# Shaping a minibinder against threonylcarbamoyl-AMP synthase

The target is threonylcarbamoyl-AMP synthase from Gammaproteobacteria, an enzyme that makes a precursor for tRNA modification. The site centers on a helix near its N-terminus, where a phenylalanine and a leucine form a hydrophobic patch bordered by asparagines and arginines.

Target sequence: MGWISGFRLRLAANALRNGRIVAYPTEAVYGLGCDPFNEDAVRKLLALKRRSQIKGLILIAADVEAVESLVDLARVPLGAEVRAGWPGPTTWLIPPRPGIPDWLRGAHDSLAVRVTAHPVAAALCRVFGGAIVSTSANLSGHRPARTPVRLWRQFPRRAIHFLPGRLGGAVRPTAIFDAMSGRRIR

The starting binder, a helical protein of 70 residues: MSEEEKKEQARKEFSKLALENEEEIEKVLEAHKGTDDFKENPIYKEVHEKFPEELKGLFENFMRDNSLRQ

Predicted starting complex, target first:
């Protein structure tokens, strides 16, 4: 993974705090993110992607402590397995703590969360100070963007704060497992 | 241009100007960790003058946000 400017991270984190959508590199593709607790930002992201709120959203964080503010891993049957795989490429569906907004889980009973191992994504979460919405940078039904050219073919430059960086080497999306049953969802 | 498009453009212009003044801004942030008392810092005042009036609020917000979070 490449070096990233601390100042560019500050600008991206400030953009998140002001309700903007940020594009940032992930393991395989560019991701789009926003402040998960800013309902207007989340609705704007879904509209930009033409994505139904029913599908729910993935949250990424830099560490397990940030995830534990959202879910209670001690009450999850597979909590030890979840912790052991993080940071890493696995997303887990975990029942949220009381008070977590409905717009984050869509029509589901669980929140999709991951502690990312991607250094730029993790650094963005740390400077932002919490978990971030994470979704692939593509319009619904289109291929995810792996280059800035492809990103800008799908989205207006004005709508997104761009955080440059190298993608990781992954070719596949992250796996998703249910933390209550252990069943693979994706 | 719609009002939302004007806001988005202003934030893009803010980011460009902030990057052009990165060294000076980082000096102010380092000097004012955990506080919001940077307004009388002469480096802050000099950088603040470089922003068009319509962008000064974005710069002030950025400085307060980043200074307090250190």
């Amino acid at each position: 993974m490449g070096w990233i400017s601390g100042f560019r991270l500050r600008l991206a984190a400030n953009a998140l705090r002001n309700g903007r959508i940020v594009a940032y590199p992930t393991e395989a593709v560019y991701g789009l993110g926003c402040d998960p607790f800013n309902e207007d930002a989340v609705r704007k992201l879904l509209a930009l992607k033409r994505r139904s709120q029913i599908k729910g959203l993935i949250l990424i964080a830099a560490d397990v402590e940030a995830v534990e503010s959202l879910v209670d891993l001690a009450r999850v049957p597979l909590g030890a397995e979840v912790r052991a795989g993080w940071p890493g490429p696995t997303t887990w569906l975990i029942p949220p703590r009381p008070g977590i907004p409905d717009w984050l889980r869509g029509a589901h009973d669980s929140l999709a969360v991951r502690v990312t191992a991607h250094p730029v994504a993790a650094a963005l979460c740390r400077v932002f100070g919490g978990a971030i919405v994470s979704t692939s940078a593509n319009l619904s039904g289109h291929r995810p963007a792996r280059t800035p050219v492809r990103l800008w073919r799908q989205f207006p430059r004005r709508a997104i704060h761009f955080l440059p960086g190298r993608l990781g080497g992954a070719v596949r999306p992250t796996a998703i497992f249910d933390a209550m049953s252990g069943r693979r969802i994706r | 241009m719609s009002e939302e498009e004007k806001k988005e453009q202003a934030r893009k212009e803010f980011s460009k100007l902030a990057l052009e003044n990165e060294e000076e801004i980082e000096k102010v942030l380092e000097a004012h960790k955990g506080t919001d008392d940077f307004k009388e810092n002469p480096i802050y005042k000099e950088v603040h003058e470089k922003f068009p009036e319509e962008l000064k609020g974005l710069f002030e917000n950025f400085m307060r946000d980043n200074s307090l979070r250190q």

All structures and outcomes here come from a structural model, so they are plausible predictions that no experiment has checked. Every substitution is in the binder, and each mutant is compared with the baseline, the best design up to that point.

## Leu19Asp + Asn66Gln

Q: What does Leu19Asp + Asn66Gln do to the starting design?

A: Predicted affinity decreases sharply. Leu19, on binder helix 1, rests against the target's Phe7, Arg8 and Leu11, while Asn66, on helix 3, meets target Arg10. The mutant cannot be placed reliably. A charge against the hydrophobic patch is a likely cost, though the substitutions are not tested separately.

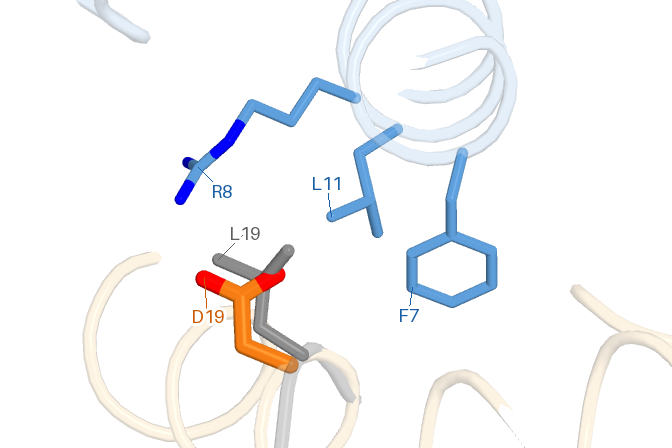
Leu19Asp overlaid on the baseline pose, with the old side chain in gray, the new one in orange and target Phe7, Arg8 and Leu11 in blue. In every panel, a dashed line is a polar contact in that particular model; a bond that most other predictions lack is treated as absent in the text.

## Phe14Asp

Q: How does Phe14Asp, on helix 1, fare?

A: This mutant is predicted to bind far worse. Phe14 only grazes target Leu11, yet with aspartate there the model finds no dependable arrangement. The ring may shield the patch or support the binder's own fold, jobs that a small charged group does poorly.

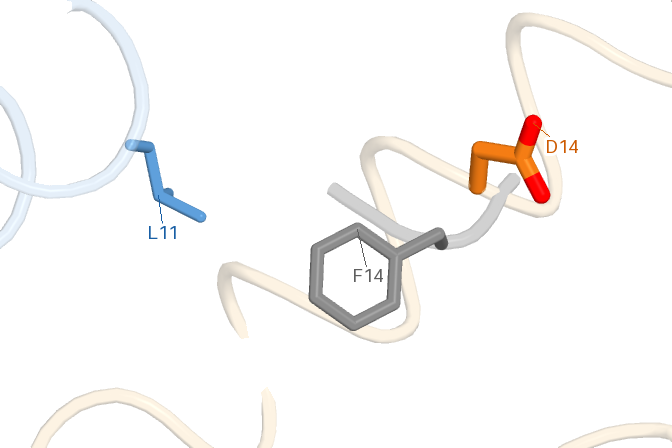
Phe14Asp overlaid on the baseline pose beside target Leu11.

## Met1Asp + Asp65Gln

Q: What follows from Met1Asp + Asp65Gln?

A: The predicted effect is strongly negative. Asp65, on helix 3, hydrogen-bonds to target Asn14 and forms a salt bridge with target Arg17, whereas neutral glutamine hardly reaches either. At the binder's N-terminus, aspartate gives up Met1's faint contact with target Arg158.

Elsewhere, binder Glu4 loses its salt bridge to target Lys44, and binder Asn61 its hydrogen bonds to target Asn14 and Asn18. The missing charge at position 65 is a plausible cause, but Met1Asp may contribute too.

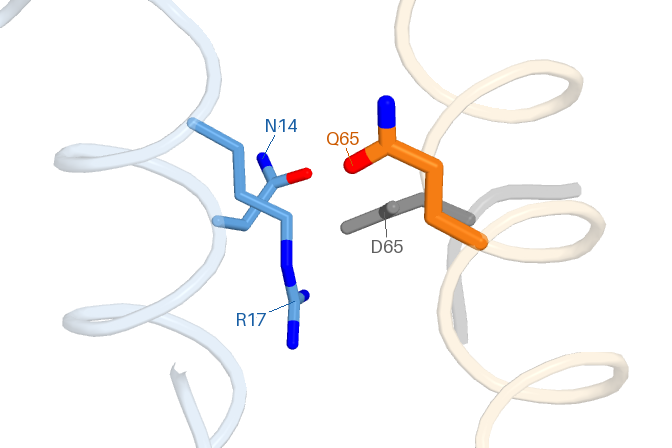
Asp65Gln with target Asn14 and Arg17.

## Arg69Glu

Q: What happens when Arg69Glu reverses a charge on helix 3?

A: There is a large decrease in predicted affinity. Binder Arg69 lies against target Arg17 despite their like charges, so glutamate looks attractive on paper. Yet the mutant has no convincing placement, a result the contacts do not explain.

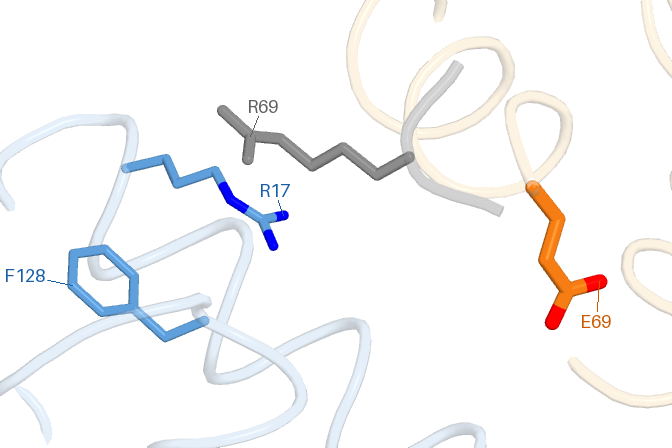
Arg69Glu superimposed on the baseline pose, with target Arg17 and Phe128.

## Glu22Tyr + Leu29Asp

Q: How does helix 1 respond to Glu22Tyr + Leu29Asp?

A: The mutant is predicted to bind much worse. In the baseline, Glu22 leans on target Phe7 and Leu29 on target Arg10; afterward, the binder's position is uncertain. Tyrosine might crowd the target's ring, or aspartate might destabilize the binder's helix.

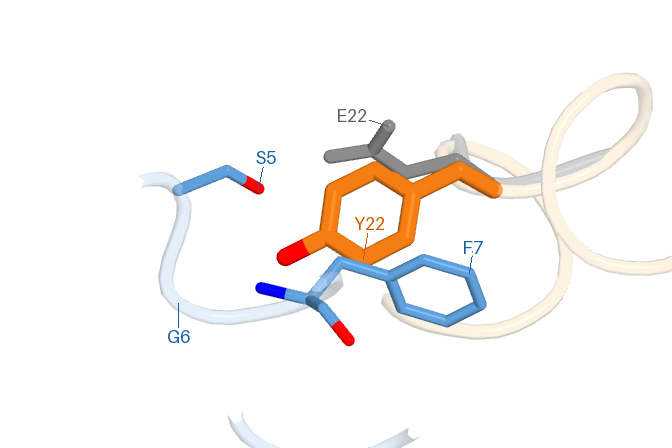
Glu22Tyr laid over the baseline pose, with target Ser5, Gly6 and Phe7.

## Lys12Ser + Ser15Ala

Q: What comes of shrinking helix 1 side chains with Lys12Ser + Ser15Ala?

A: The predicted effect is positive, and both substitutions enter the baseline. Position 12 trades a light touch on target Arg157 for one on target Arg20. Ala15, like the serine before it, just brushes target Leu11 and His161. Binder Ala18 now settles against that leucine, although binder Asn61 loses its hydrogen bonds to target Asn14 and Asn18, and binder Asp65 its bond to Asn14.

Alanine favors helices and suits a nonpolar neighbor, which may help, but neither substitution can be credited alone.

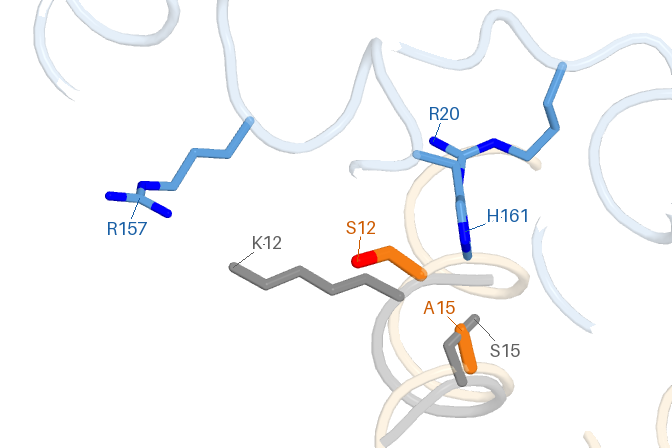
Ser15Ala and Lys12Ser with target Arg20, Arg157 and His161.

## Glu60Val + Asn66Thr

Q: What about Glu60Val + Asn66Thr, both on helix 3?

A: Predicted affinity increases, so this pair is carried forward. Position 60 has no lasting contact with the target before or after, and Thr66 sits against target Arg10 as asparagine did. Binder Glu8 gains contact with target Ala159, while binder Leu29 and Phe62 lose their packing against target Arg10. These shifts offer no clear reason for the gain.

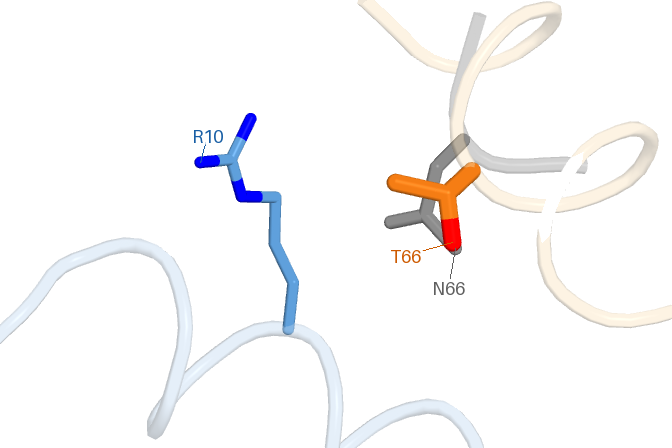
Asn66Thr next to target Arg10.

## Tyr44Phe + Phe62Tyr

Q: Tyr44Phe + Phe62Tyr removes one hydroxyl and adds another; what is the result?

A: The effect on predicted binding is strongly negative. Binder Phe62 nestles among target Phe7, Leu11 and Asn14, but Tyr62 merely skims target Arg10. The binder shifts, and its Thr66 and Gln70 lose their hold on that arginine.

A hydroxyl is probably hard to accommodate against the patch. Position 44, on helix 2, makes no consistent target contact in either form, though it could act through the fold.

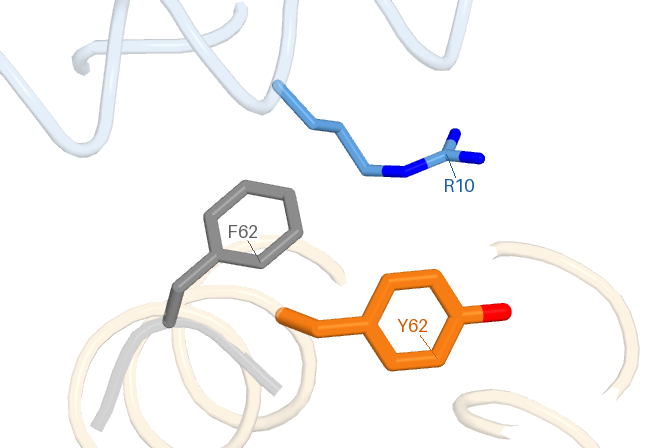
Phe62Tyr near target Arg10, with the baseline binder superimposed on the mutant's pose.

## Glu8Asp

Q: Does it matter if Glu8Asp shortens a helix 1 side chain by one carbon?

A: The mutant is predicted to bind better and becomes the baseline. Glu8 lies against target Arg158 and Ala159, whereas Asp8 forms salt bridges with target Arg20 and Lys44. Binder Glu4 also gains packing against target Lys44, and binder Asp65 against target Arg17, while binder Arg11 loses a hydrogen bond to target Asn18.

Since the charge is unchanged, the benefit probably comes from geometry: the shorter side chain seems to hold its carboxylate where the basic residues can reach it.

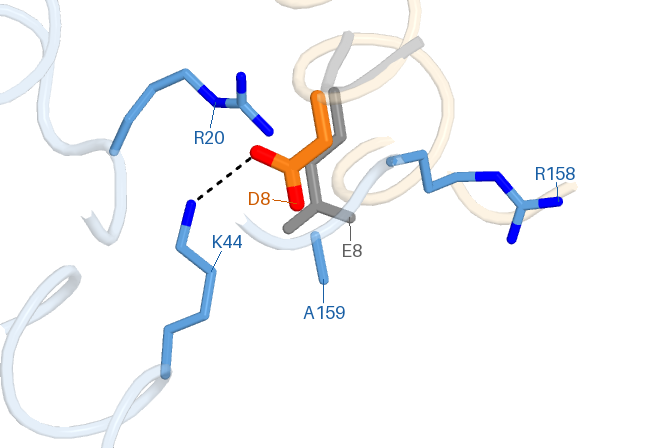
Glu8Asp with target Arg20, Lys44, Arg158 and Ala159.

## Met1Glu

Q: What does Met1Glu do at the N-terminus?

A: Predicted affinity decreases steeply. Met1 makes only glancing contact with target Arg158, and an acid might seem a natural partner for that arginine. The mutant nevertheless fails to dock convincingly, for reasons the contacts do not reveal.

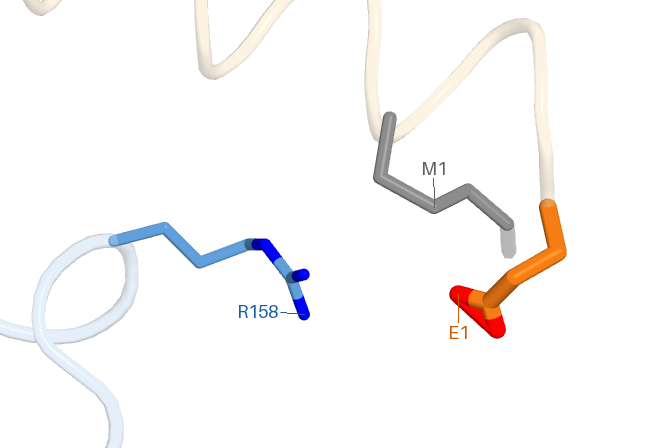
Met1Glu overlaid on the baseline pose near target Arg158.

## Arg11Leu + Ala18Leu

Q: How do the helix 1 leucines of Arg11Leu + Ala18Leu perform?

A: Their predicted effect is very negative. Arg11 stretches along target Asn18 and Arg20, and Ala18 fits against target Leu11. With both replaced, no reliable complex emerges. Leucine may be a poor match for the polar surroundings of position 11, too bulky for position 18, or both.

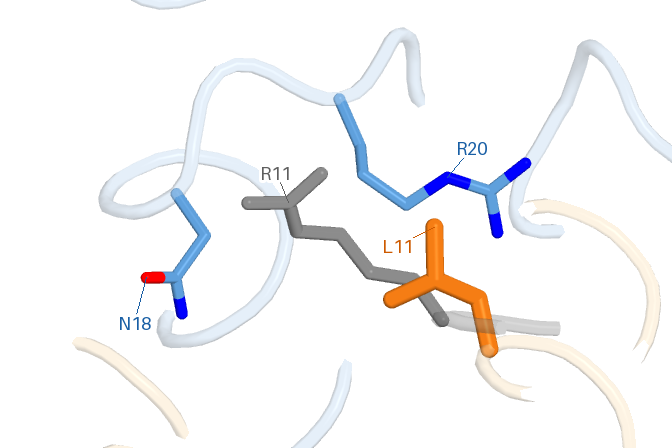
Arg11Leu laid over the baseline pose, with target Asn18 and Arg20.

## Glu4Gly + Leu19Asp

Q: Where does Glu4Gly + Leu19Asp lead?

A: This mutant is predicted to bind worse. Glycine gives up Glu4's contact with target Lys44. Asp19 forms a salt bridge with target Arg8, but sacrifices leucine's packing against target Phe7, Arg8 and Leu11. Binder Phe14 also loses its packing against that Leu11, and binder Asp65 its hydrogen bond to target Asn14, while binder Arg11 regains one to target Asn18.

The new polar contacts apparently cannot repay the lost packing, though glycine may also loosen helix 1.

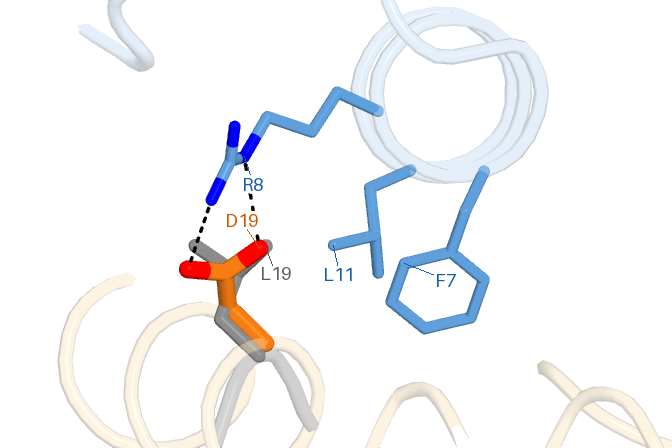
Leu19Asp with target Phe7, Arg8 and Leu11.

## Phe14Asn + Asp65Tyr

Q: What is the effect of Phe14Asn + Asp65Tyr?

A: Predicted affinity decreases greatly. In this baseline, Phe14 presses on target Leu11, and Asp65 engages target Asn14 and Arg17. The mutant's placement is unresolved. Losing either the hydrophobic ring or the salt bridge could be responsible, consistent with the earlier mutants at these positions.

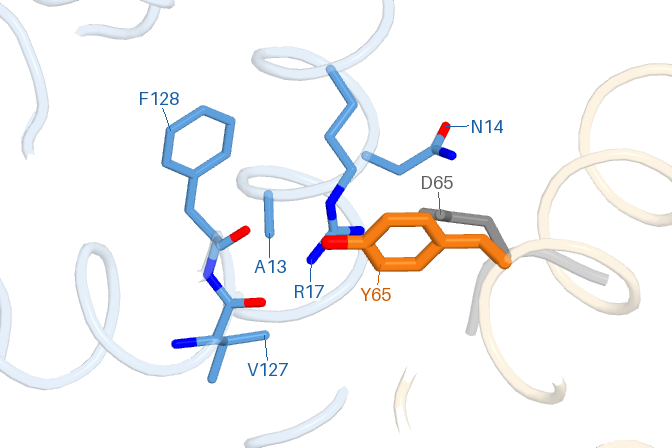
Asp65Tyr superimposed on the baseline pose, with target Ala13, Asn14, Arg17, Val127 and Phe128.

## Asp8Ile + Leu19Met

Q: How does Asp8Ile + Leu19Met compare with the baseline?

A: It is predicted to bind far worse, with no trustworthy pose. Isoleucine cannot reproduce Asp8's salt bridges to target Arg20 and Lys44. Methionine keeps position 19 hydrophobic, but is more flexible than leucine and may fit target Phe7 and Leu11 less snugly. Either change could account for the loss.

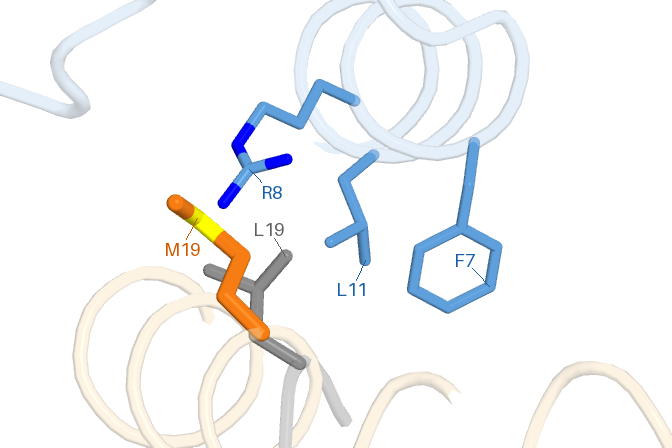
Leu19Met overlaid on the baseline pose, with target Phe7, Arg8 and Leu11.

## Met1Glu + Asp8Glu

Q: What happens with Met1Glu + Asp8Glu?

A: The predicted effect is large and negative. The model cannot settle on a complex once Met1, near target Arg158, and Asp8, paired with target Arg20 and Lys44, are replaced. Met1Glu is already very damaging alone, so this result says little about the added cost of restoring glutamate at position 8.

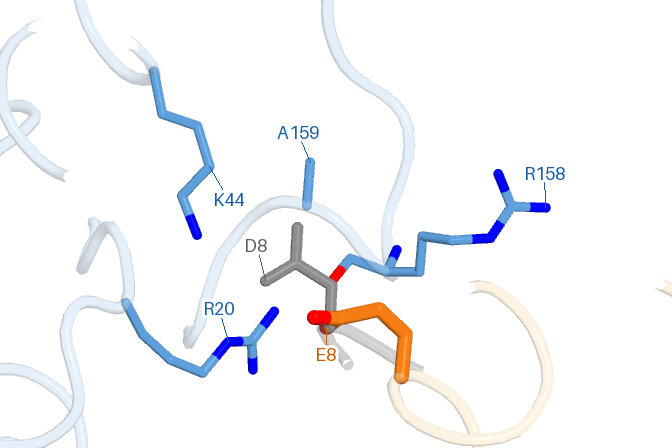
Asp8Glu laid over the baseline pose, with target Arg20, Lys44, Arg158 and Ala159.

## The resulting design

The best design carries Glu8Asp + Lys12Ser + Ser15Ala + Glu60Val + Asn66Thr. It is predicted to bind far better than the starting binder, and its interface is modelled with confidence.

Final sequence: MSEEEKKDQARSEFAKLALENEEEIEKVLEAHKGTDDFKENPIYKEVHEKFPEELKGLFVNFMRDTSLRQ

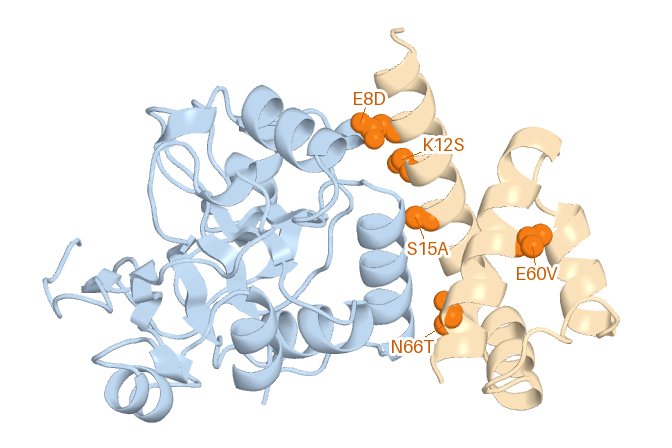
The whole final complex, with the target in pale blue, the binder in pale orange and side chains that differ from the start as orange spheres.

## What this target wants from a binder

The predictions favor a nonpolar cover over target Phe7 and Leu11, supplied by the binder's Phe14, Ala18, Leu19, Ile25 and Phe62. Around it, they favor well-placed acids: binder Asp8 for target Arg20 and Lys44, and binder Asp65 for target Arg17 and Asn14. In the final model, binder Glu5 also pairs with target Arg158, binder Glu26 pairs with target Arg10, and binder Asn61 hydrogen-bonds to target Asn14 and Asn18, though these positions are never varied. The binder's Ser12 with Ala15, and Val60 with Thr66, are supported only as pairs.

The clearest things to avoid are aspartate at binder position 14 and glutamate at positions 1 or 69. Combined substitutions also argue, less directly, against aspartate at 19, tyrosine at 62 and removing the acids at 8 or 65. A nearby target arginine is not reason enough to add a negative charge: the predictions favor acids that reach their partners while leaving the hydrophobic packing intact.